# An antibody against a bacterial nucleotidyltransferase: strand, helix and loops

A lysine stands in one of the target's loops, where the starting antibody meets it with a glutamate, a tyrosine and part of CDR-H3. Nearby lie a short strand, a helix bearing phenylalanines and several aspartates. The target is a predicted nucleotidyltransferase from Bradyrhizobium, and the sequence may cover only one domain.

Target: MIDGELAQQLADWAEATNAVAALWLFGSRANGTARADSDHDLALELRPKIKDHDWAFGDFICEGDDWKVQLRDIVRTDVSLVGFRDDLPGKFDPRVDGICLWRREKGTD

Starting antibody Fv: VH: QVQLQQWGAGLLKPSETLSLTCAVYGGSFKYVYLSWIRQPPGKGLEWIGEINSSGSTNYNPSLKSRVTISVDTSKNQFSLKLSSVTAADTAVYYCARAPPLADLTFFANWGQGTLVTVSS VL: DVVMTQSPLSLPVTPGEPASISCRSSQSLLNSNGYNFLDWYLQKPGQSPQLLIYLNTIRASGVPDRFSGSGSGTDFTLKISRVEAEDVGVYYCMQDDGTTATFGQGTKVEIK

Modelled complex:
């Protein structure tokens, strides 16, 4: 479980990270089996491409390691960071057993 | 930033077991697919198989009976074993890593390659 | 069981000319959301392969815009609008259906 102060820090990070459409917690901390020193398994739902430019995947590929460090500084454990798109089928879906911590508002946000 | 370094014996006799190891530095090891690909001298690329950090594998059907890929999450390493080698297994062997994307498994990072020669 | 077939297998070029490489798959690579799961790699002489294009049309980071991918379903094309000397090497298309990855045979591009 994520406390309210931590949840707000994660939300602020996600809002400042333009490629992120939603931030998800999954794995042992989402299903309640985590130890105090367990990793945070975090997933980034990435924003869709614009025409033929998949800018959010590009940002994640280039900057994802820095984002992992930033998130590690927030949660104070190791972080496993995964990216995904809502509009692409994948080998697994972090949302199935996950908790949505933050979502970018659509339209008039 | 992400670097893959690979090592293992480069000269084998027929019937021996090929064994290579690849270490991942500077990037996620969890929730990524890690692959081995080979290239016989002067020929094209052949995918051997993949593994994720939970030990789940997929293998090229043509090699499946002889291939074992394993992972050591405590060392951020994964390895290839190919049993019963012959001269046809002479190739440069590459390890490769997909980015930590649930949707896509393209090979974003590659090791430096290891030439394995099977002699008589 | 997906077979990837490239043509030509050898492509001599003159610098400044366009070049075009064909890749055909035995099964459609188009998913229900309109994405083609087809990637292109370049292996320069003496180097490991490097990603050029993923999802058929999206250039990897640092790849010049003279490289473009097109096509859909089973027929795909990689184009180089103006070949440069640094573009020599072997080009591979690849598909990954979630369980098995398959490369084409490769197209060797060299300066004539």
């Amino acid at each position: 479980m994520i406390d309210g102060e931590l949840a707000q820090q994660l939300a602020d990070w996600a809002e400042a990270t333009n490629a992120v459409a939603a931030l998800w917690l999954f794995g042992s901390r989402a299903n309640g089996t985590a130890r105090a020193d367990s990793d945070h398994d975090l997933a980034l739902e990435l924003r869709p491409k614009i025409k033929d430019h998949d800018w959010a995947f590009g940002d994640f590929i280039c900057e994802g390691d820095d984002w992992k460090v930033q998130l590690r500084d927030i949660v104070r454990t190791d972080v496993s960071l995964v990216g995904f798109r809502d509009d692409l089928p994948g080998k697994f879906d972090p949302r199935v057993d996950g908790i949505c911590l933050w979502r970018r508002e659509k339209g008039t946000d | 930033q992400v670097q893959l370094q690979q090592w293992g014996a480069g000269l084998l006799k027929p019937s021996e077991t090929l064994s290579l190891t690849c270490a991942v530095y500077g990037g996620s090891f969890k929730y990524v697919y890690l692959s081995w690909i080979r290239q016989p001298p002067g020929k094209g690329l052949e995918w051997i198989g993949e593994i994720n950090s939970s030990g789940s594998t997929n293998y090229n059907p043509s090699l499946k009976s002889r291939v074992t890929i394993s992972v050591d999450t405590s060392k951020n390493q994964f390895s290839l074993k190919l049993s019963s080698v012959t001269a046809a297994d002479t190739a440069v062997y590459y390890c490769a890593r997909a980015p930590p994307l649930a949707d896509l498994t393209f090979f974003a990072n590659w090791g430096q390659g290891t030439l394995v020669t099977v002699s008589s | 069981d997906v077979v990837m077939t490239q043509s030509p297998l050898s492509l001599p070029v003159t610098p400044g000319e366009p070049a075009s490489i064909s890749c055909r798959s035995s099964q459609s690579l188009l998913n229900s959301n309109g994405y083609n799961f087809l990637d292109w790699y370049l292996q320069k002489p003496g180097q490991s392969p490097q990603l050029l294009i993923y999802l058929n049309t999206i250039r990897a980071s640092g790849v010049p815009d003279r490289f473009s991918g097109s096509g859909s379903g089973t027929d795909f094309t990689l184009k180089i609008s103006r070949v440069e000397a640094e573009d020599v090497g072997v080009y591979y298309c690849m598909q990954d259906d979630g369980t098995t990855a398959t490369f084409g045979q490769g197209t060797k591009v060299e300066i004539k």

All structures here are models, and each outcome reflects a computed assessment of the interface rather than a measured affinity. Residues are numbered sequentially along each chain, and antibody residues are marked heavy or light. Each trial is compared with the reference, the highest-ranked design up to that point.

## CDR-H3 and the loop beyond the target strand

The first trial is heavy D103->G/light I58->N. The aspartate, in CDR-H3, rests against target F84 and L88 and hydrogen-bonds to the backbone of R85, while the isoleucine, in CDR-L2, leans on target D54. Computed binding goes up, and the pair becomes the reference. Both new residues only graze the target, but heavy L101 and light Y54 now reach target I61. Removing a charge from partly hydrophobic surroundings may help, as may placing a polar group near D54; the trial cannot separate the two.

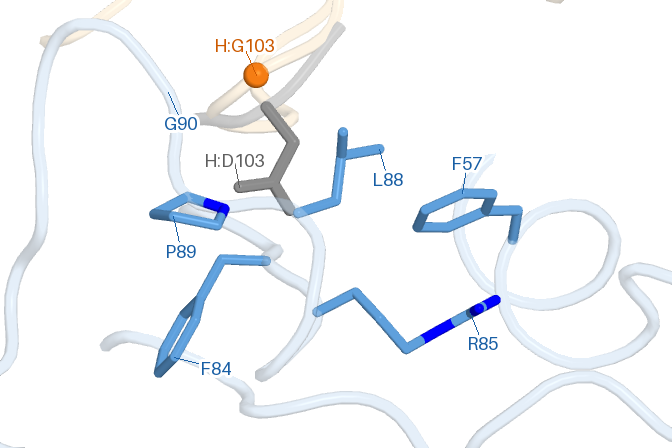
Heavy D103->G near target F84, R85 and L88, with the old side chain in gray, the new residue in orange and the target in blue. In every panel, a dashed line is a polar contact in that particular model; the text goes by what most predictions agree on, which may be fewer bonds.

Heavy G103->N follows, at a glycine that just brushes target L88, P89 and G90. Predicted affinity rises sharply, and the mutation is kept. The asparagine fits against target F57, F84, R85 and L88 and hydrogen-bonds to the backbone of R85, L88 and P89. Heavy A102 also recovers a backbone bond to target K91, the loop lysine, which it lost in the first trial. An amide can both donate and accept hydrogen bonds without burying a charge, which probably suits this pocket better than aspartate or glycine does.

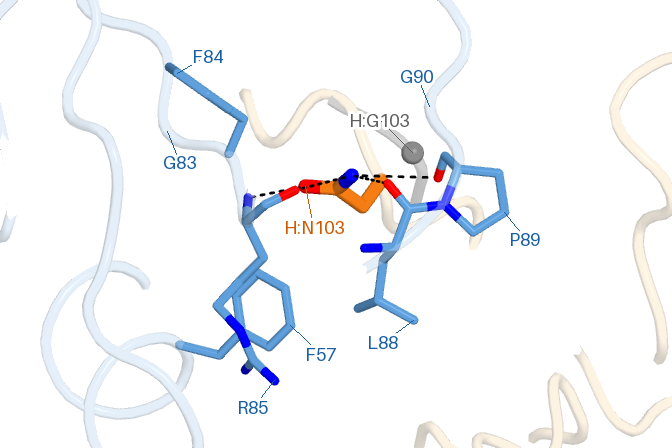
Heavy G103->N among target F57, F84, R85, L88 and P89.

The next trial is heavy T105->N/light D96->N. The threonine lies against target K91, whereas the aspartate, in CDR-L3, has no persistent partner on the target. The design ranks higher and takes over as the reference. Heavy N105 only skims K91 and light N96 stays out of contact, so the contacts do not explain the gain.

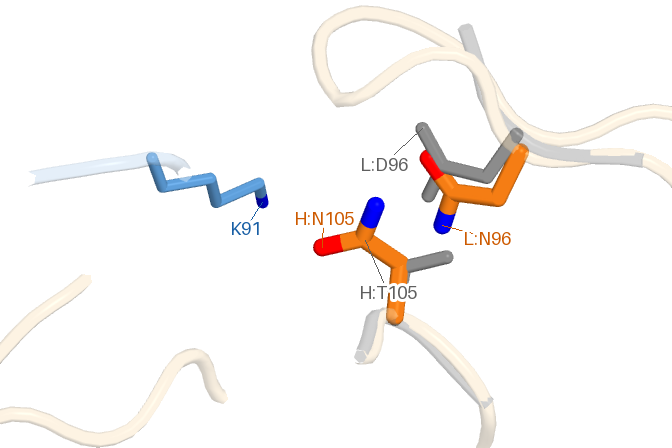
Heavy T105->N/light D96->N, shown with target K91.

## The target lysine and the helical face

In heavy Y33->R/heavy P100->T, the CDR-H1 tyrosine being replaced flanks target K91. The CDR-H3 proline sits against target F60 and forms a backbone-to-backbone hydrogen bond with G83 on the strand. Computed binding drops steeply. The threonine keeps those contacts and adds a bond to the backbone of target L81. The arginine, however, finds no partner, and K91 loses its salt bridge with heavy E50 and its backbone bond with heavy A102. A positive charge beside the lysine is a plausible cause, though losing the proline's rigidity may also matter.

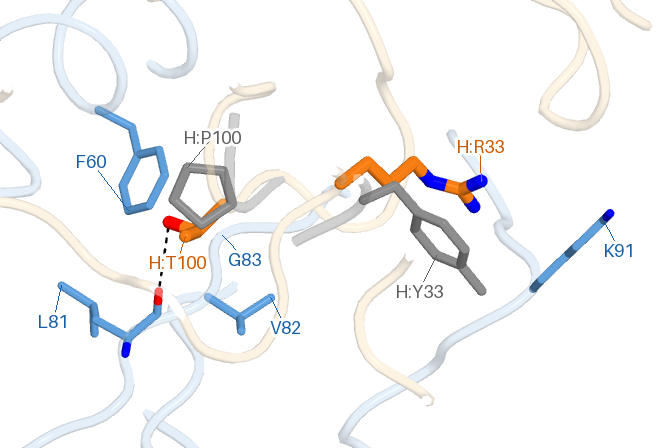
Heavy Y33->R/heavy P100->T with target F60, L81, G83 and K91.

Heavy Y33->N/heavy L101->Y changes the same neighbor of K91, together with a leucine nestled among target F57, F60, I61 and G83. This pair is expected to hurt badly. Heavy N33 hardly reaches K91. Heavy Y101 extends to target L46, F84 and L88 and bonds to the R85 backbone, while heavy N103 loses that same bond and its contacts with F57 and F84. The larger ring seems to crowd its neighbor, although the weakened hold on K91 could share the blame.

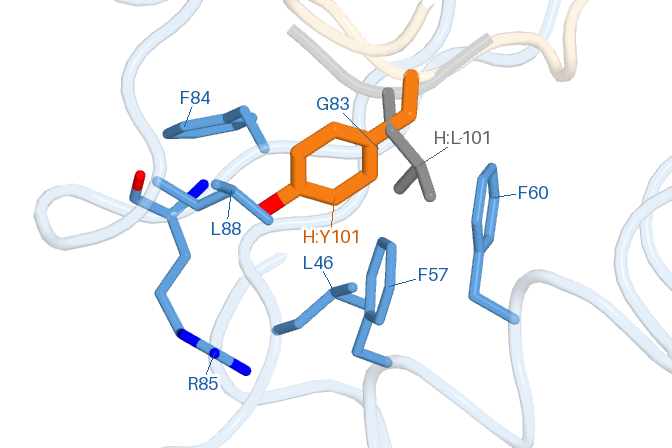
Heavy L101->Y among target L46, F57, F60, F84, R85 and L88.

Heavy N103->I/heavy N105->G replaces the amide bonded to the backbone of the target loop and the one that skims K91. The design ranks far lower. Isoleucine still touches target F57 and L88 but makes no hydrogen bonds, and glycine leaves K91 altogether. Hydrophobic bulk appears to be a poor substitute for polar bonding here, and the glycine may also loosen CDR-H3.

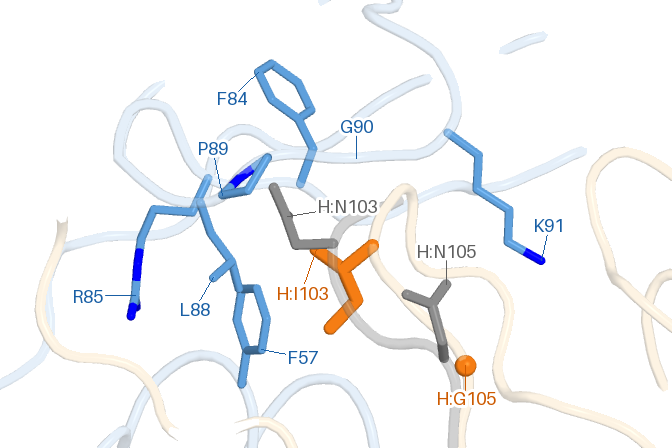
Heavy N103->I/heavy N105->G with target F57, R85, L88, P89 and K91.

## Hydrophobic patches beside the strand

The next mutations are heavy Y31->M/heavy F106->E. The CDR-H1 tyrosine lies against target F26, D41, S80 and V82 and hydrogen-bonds to D41; the CDR-H3 phenylalanine covers target I61. Predicted affinity falls a long way. Methionine touches F26, V82 and F92 but has no hydroxyl to offer D41, and glutamate makes no lasting contact. Each mutation gives up a good chemical match, and either could account for the fall.

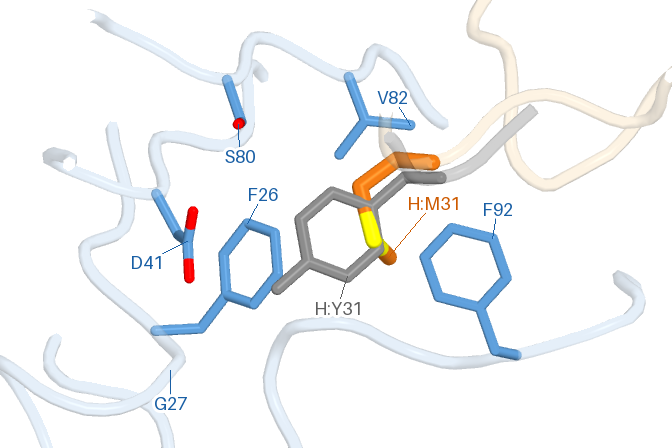
Heavy Y31->M near target F26, D41, S80, V82 and F92.

Heavy L101->N alters only the leucine that touches target F57, F60, I61 and G83. Computed binding goes down markedly. The asparagine stays beside G83 and gains a hydrogen bond to its backbone, but loses the helix residues. Since the two side chains are similar in size, the likely cost is lost hydrophobic contact, which the new bond does not repay.

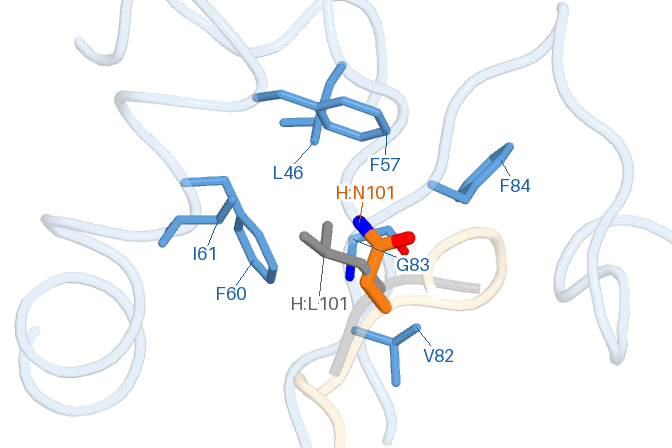
Heavy L101->N beside target F57, F60, I61 and G83.

## The aspartates around the site

Light N33->F replaces a CDR-L1 asparagine that hydrogen-bonds to the backbone of target D87. The variant ranks much lower. The ring lies against D87 without that bond, light F37 loses target P89, and heavy N103 loses target F57. A bulky nonpolar group probably suits this acidic spot poorly and shifts the neighboring contacts.

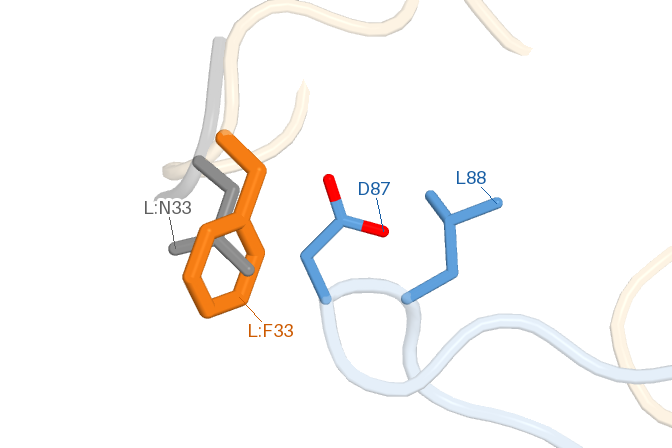
Light N33->F next to target D87 and L88.

Next comes heavy K30->Y/light N58->T. The CDR-H1 lysine forms salt bridges with target D39 and D41 and rests on S80. In the present reference, the asparagine hydrogen-bonds to the side chain and backbone of target D54. The combination is expected to hurt. Tyrosine gives up the salt bridges and only grazes S80, while threonine still bonds to D54 but no longer to its backbone. The missing positive charge is a likely contributor, though its effect is not isolated.

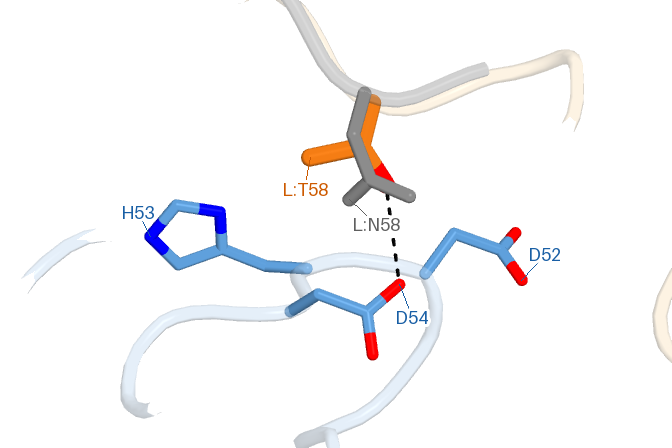
Light N58->T beside target D52, H53 and D54.

Heavy K30->H/heavy L104->F changes that salt-bridging lysine along with a CDR-H3 leucine that touches target F57. Predicted affinity falls heavily. Histidine, shorter and mostly neutral, pairs with neither aspartate. The phenylalanine meets target P89 instead of F57, and heavy L101 and N103 lose contact with target I61 and F57, respectively. Lost charge pairing and a disturbed fit against the helix may both contribute.

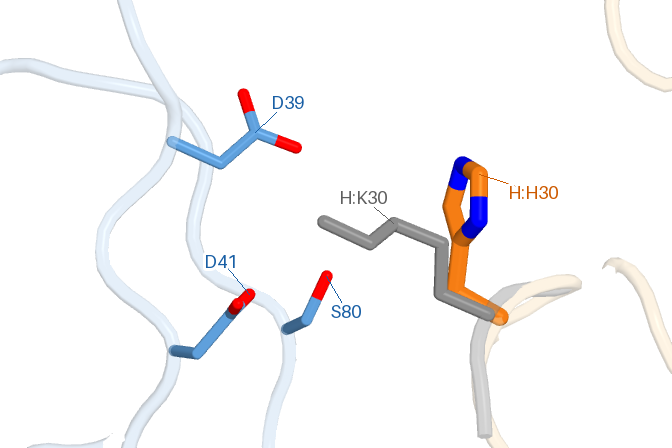
Heavy K30->H with target D39, D41 and S80.

Heavy K30->R/light Y54->R exchanges the lysine facing D39 and D41 and a framework tyrosine lying on target I61. Computed binding goes down. Heavy R30 preserves the salt bridges and hydrogen-bonds to S80, and light R54 still touches I61. However, light L55 loses target F57, and light N58 loses its bonds to target D54. That pattern points toward the light-chain mutation, but does not show that arginine is harmless at heavy position 30.

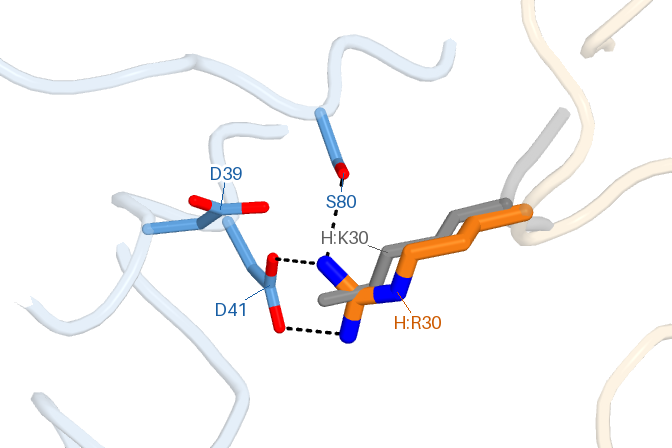
Heavy K30->R with target D39, D41 and S80.

## Backbone pairing along the strand and loop

In heavy S28->P/heavy N103->P, prolines replace a CDR-H1 serine that hydrogen-bonds to target K68 and the asparagine bonded to the backbone of target R85, L88 and P89. The design ranks far below the reference. Heavy P28 only brushes K68 and L81, and heavy P103 retains just L88. Proline has no polar side chain or backbone NH and restricts the chain's shape, which could be costly at either position.

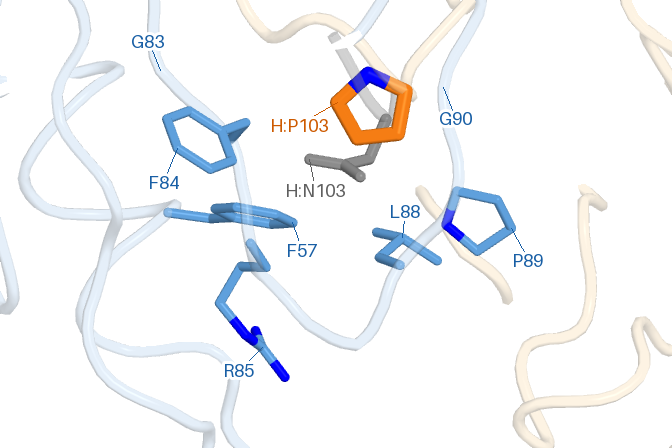
Heavy N103->P near target F84, R85, L88 and P89.

The following trial is heavy A102->P/light F37->H. The alanine pairs its backbone with those of target G83 and K91 and touches F92, while the CDR-L1 phenylalanine covers target L88 and P89. Predicted affinity falls. Proline adds contact with target V82 and F84 and keeps the K91 bond, but loses the one to G83, as its missing NH would suggest. Histidine scarcely reaches L88, and heavy N103 loses its bond to P89. The extra packing apparently does not offset the combined losses.

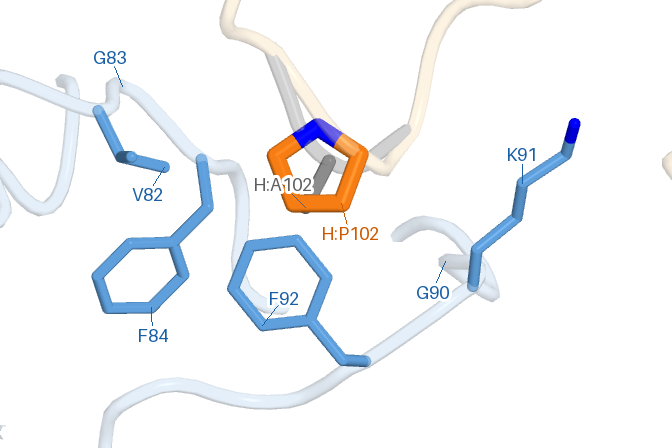
Heavy A102->P among target V82, G83, F84, K91 and F92.

Heavy P100->M changes only the proline that touches target F60 and pairs with the G83 backbone. It is expected to hurt considerably. The backbone bond survives, but the F60 contact disappears, and heavy N103 no longer rests against target F57 or R85. Heavy N103 also loses F57 in the earlier trial with threonine here, so the proline may hold CDR-H3 in a shape that seats its neighbors.

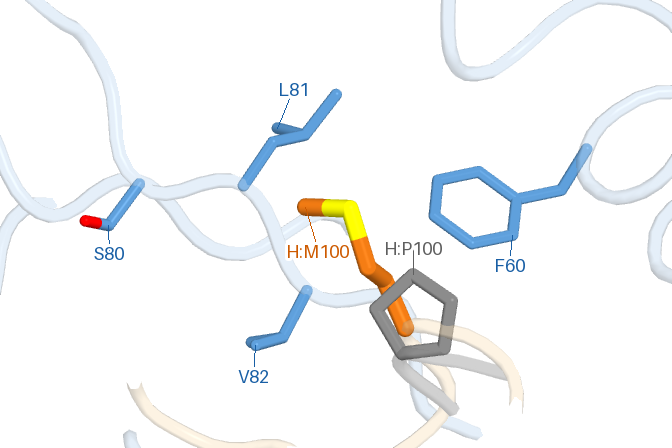
Heavy P100->M near target F60, S80, L81 and V82.

## The assembled interface

The best design is the reference established in the third trial. It carries heavy D103->N/heavy T105->N/light I58->N/light D96->N and ranks far above the starting antibody. Its interface is confidently modelled, though real binding remains untested.

Final antibody Fv: VH: QVQLQQWGAGLLKPSETLSLTCAVYGGSFKYVYLSWIRQPPGKGLEWIGEINSSGSTNYNPSLKSRVTISVDTSKNQFSLKLSSVTAADTAVYYCARAPPLANLNFFANWGQGTLVTVSS VL: DVVMTQSPLSLPVTPGEPASISCRSSQSLLNSNGYNFLDWYLQKPGQSPQLLIYLNTNRASGVPDRFSGSGSGTDFTLKISRVEAEDVGVYYCMQNDGTTATFGQGTKVEIK

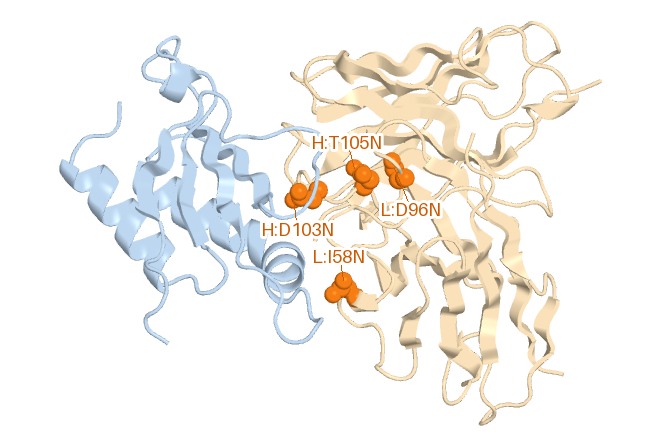
The final complex, with the target in pale blue, the antibody in pale orange and the side chains that differ from the start as orange spheres.

The predictions favor a CDR-H3 that pairs with the target's backbone while covering the hydrophobic face of its helix. Single mutations give the clearest evidence. They support a rigid proline at heavy 100, a leucine at heavy 101 against target F57, F60 and I61, and a neutral amide at heavy 103 for the backbone of the R85 to P89 loop. They also support a small polar residue at light 33 beside target D87.

Paired mutations give less certain support to the rest. The models favor a free backbone NH at heavy 102, a lysine at heavy 30 for target D39 and D41, and tyrosines at heavy 31 and 33, with heavy E50 opposite target K91. They also favor leucine at heavy 104 for target F57, aromatic rings at heavy 106 and light 54 for I61 and at light 37 for L88 and P89, and an amide at light 58 for D54.

The changes they disfavor are positive charge beside target K91, polar groups in place of hydrophobic cover, large rings that crowd heavy N103, and side chains that cannot replace the hydrogen bonds they remove.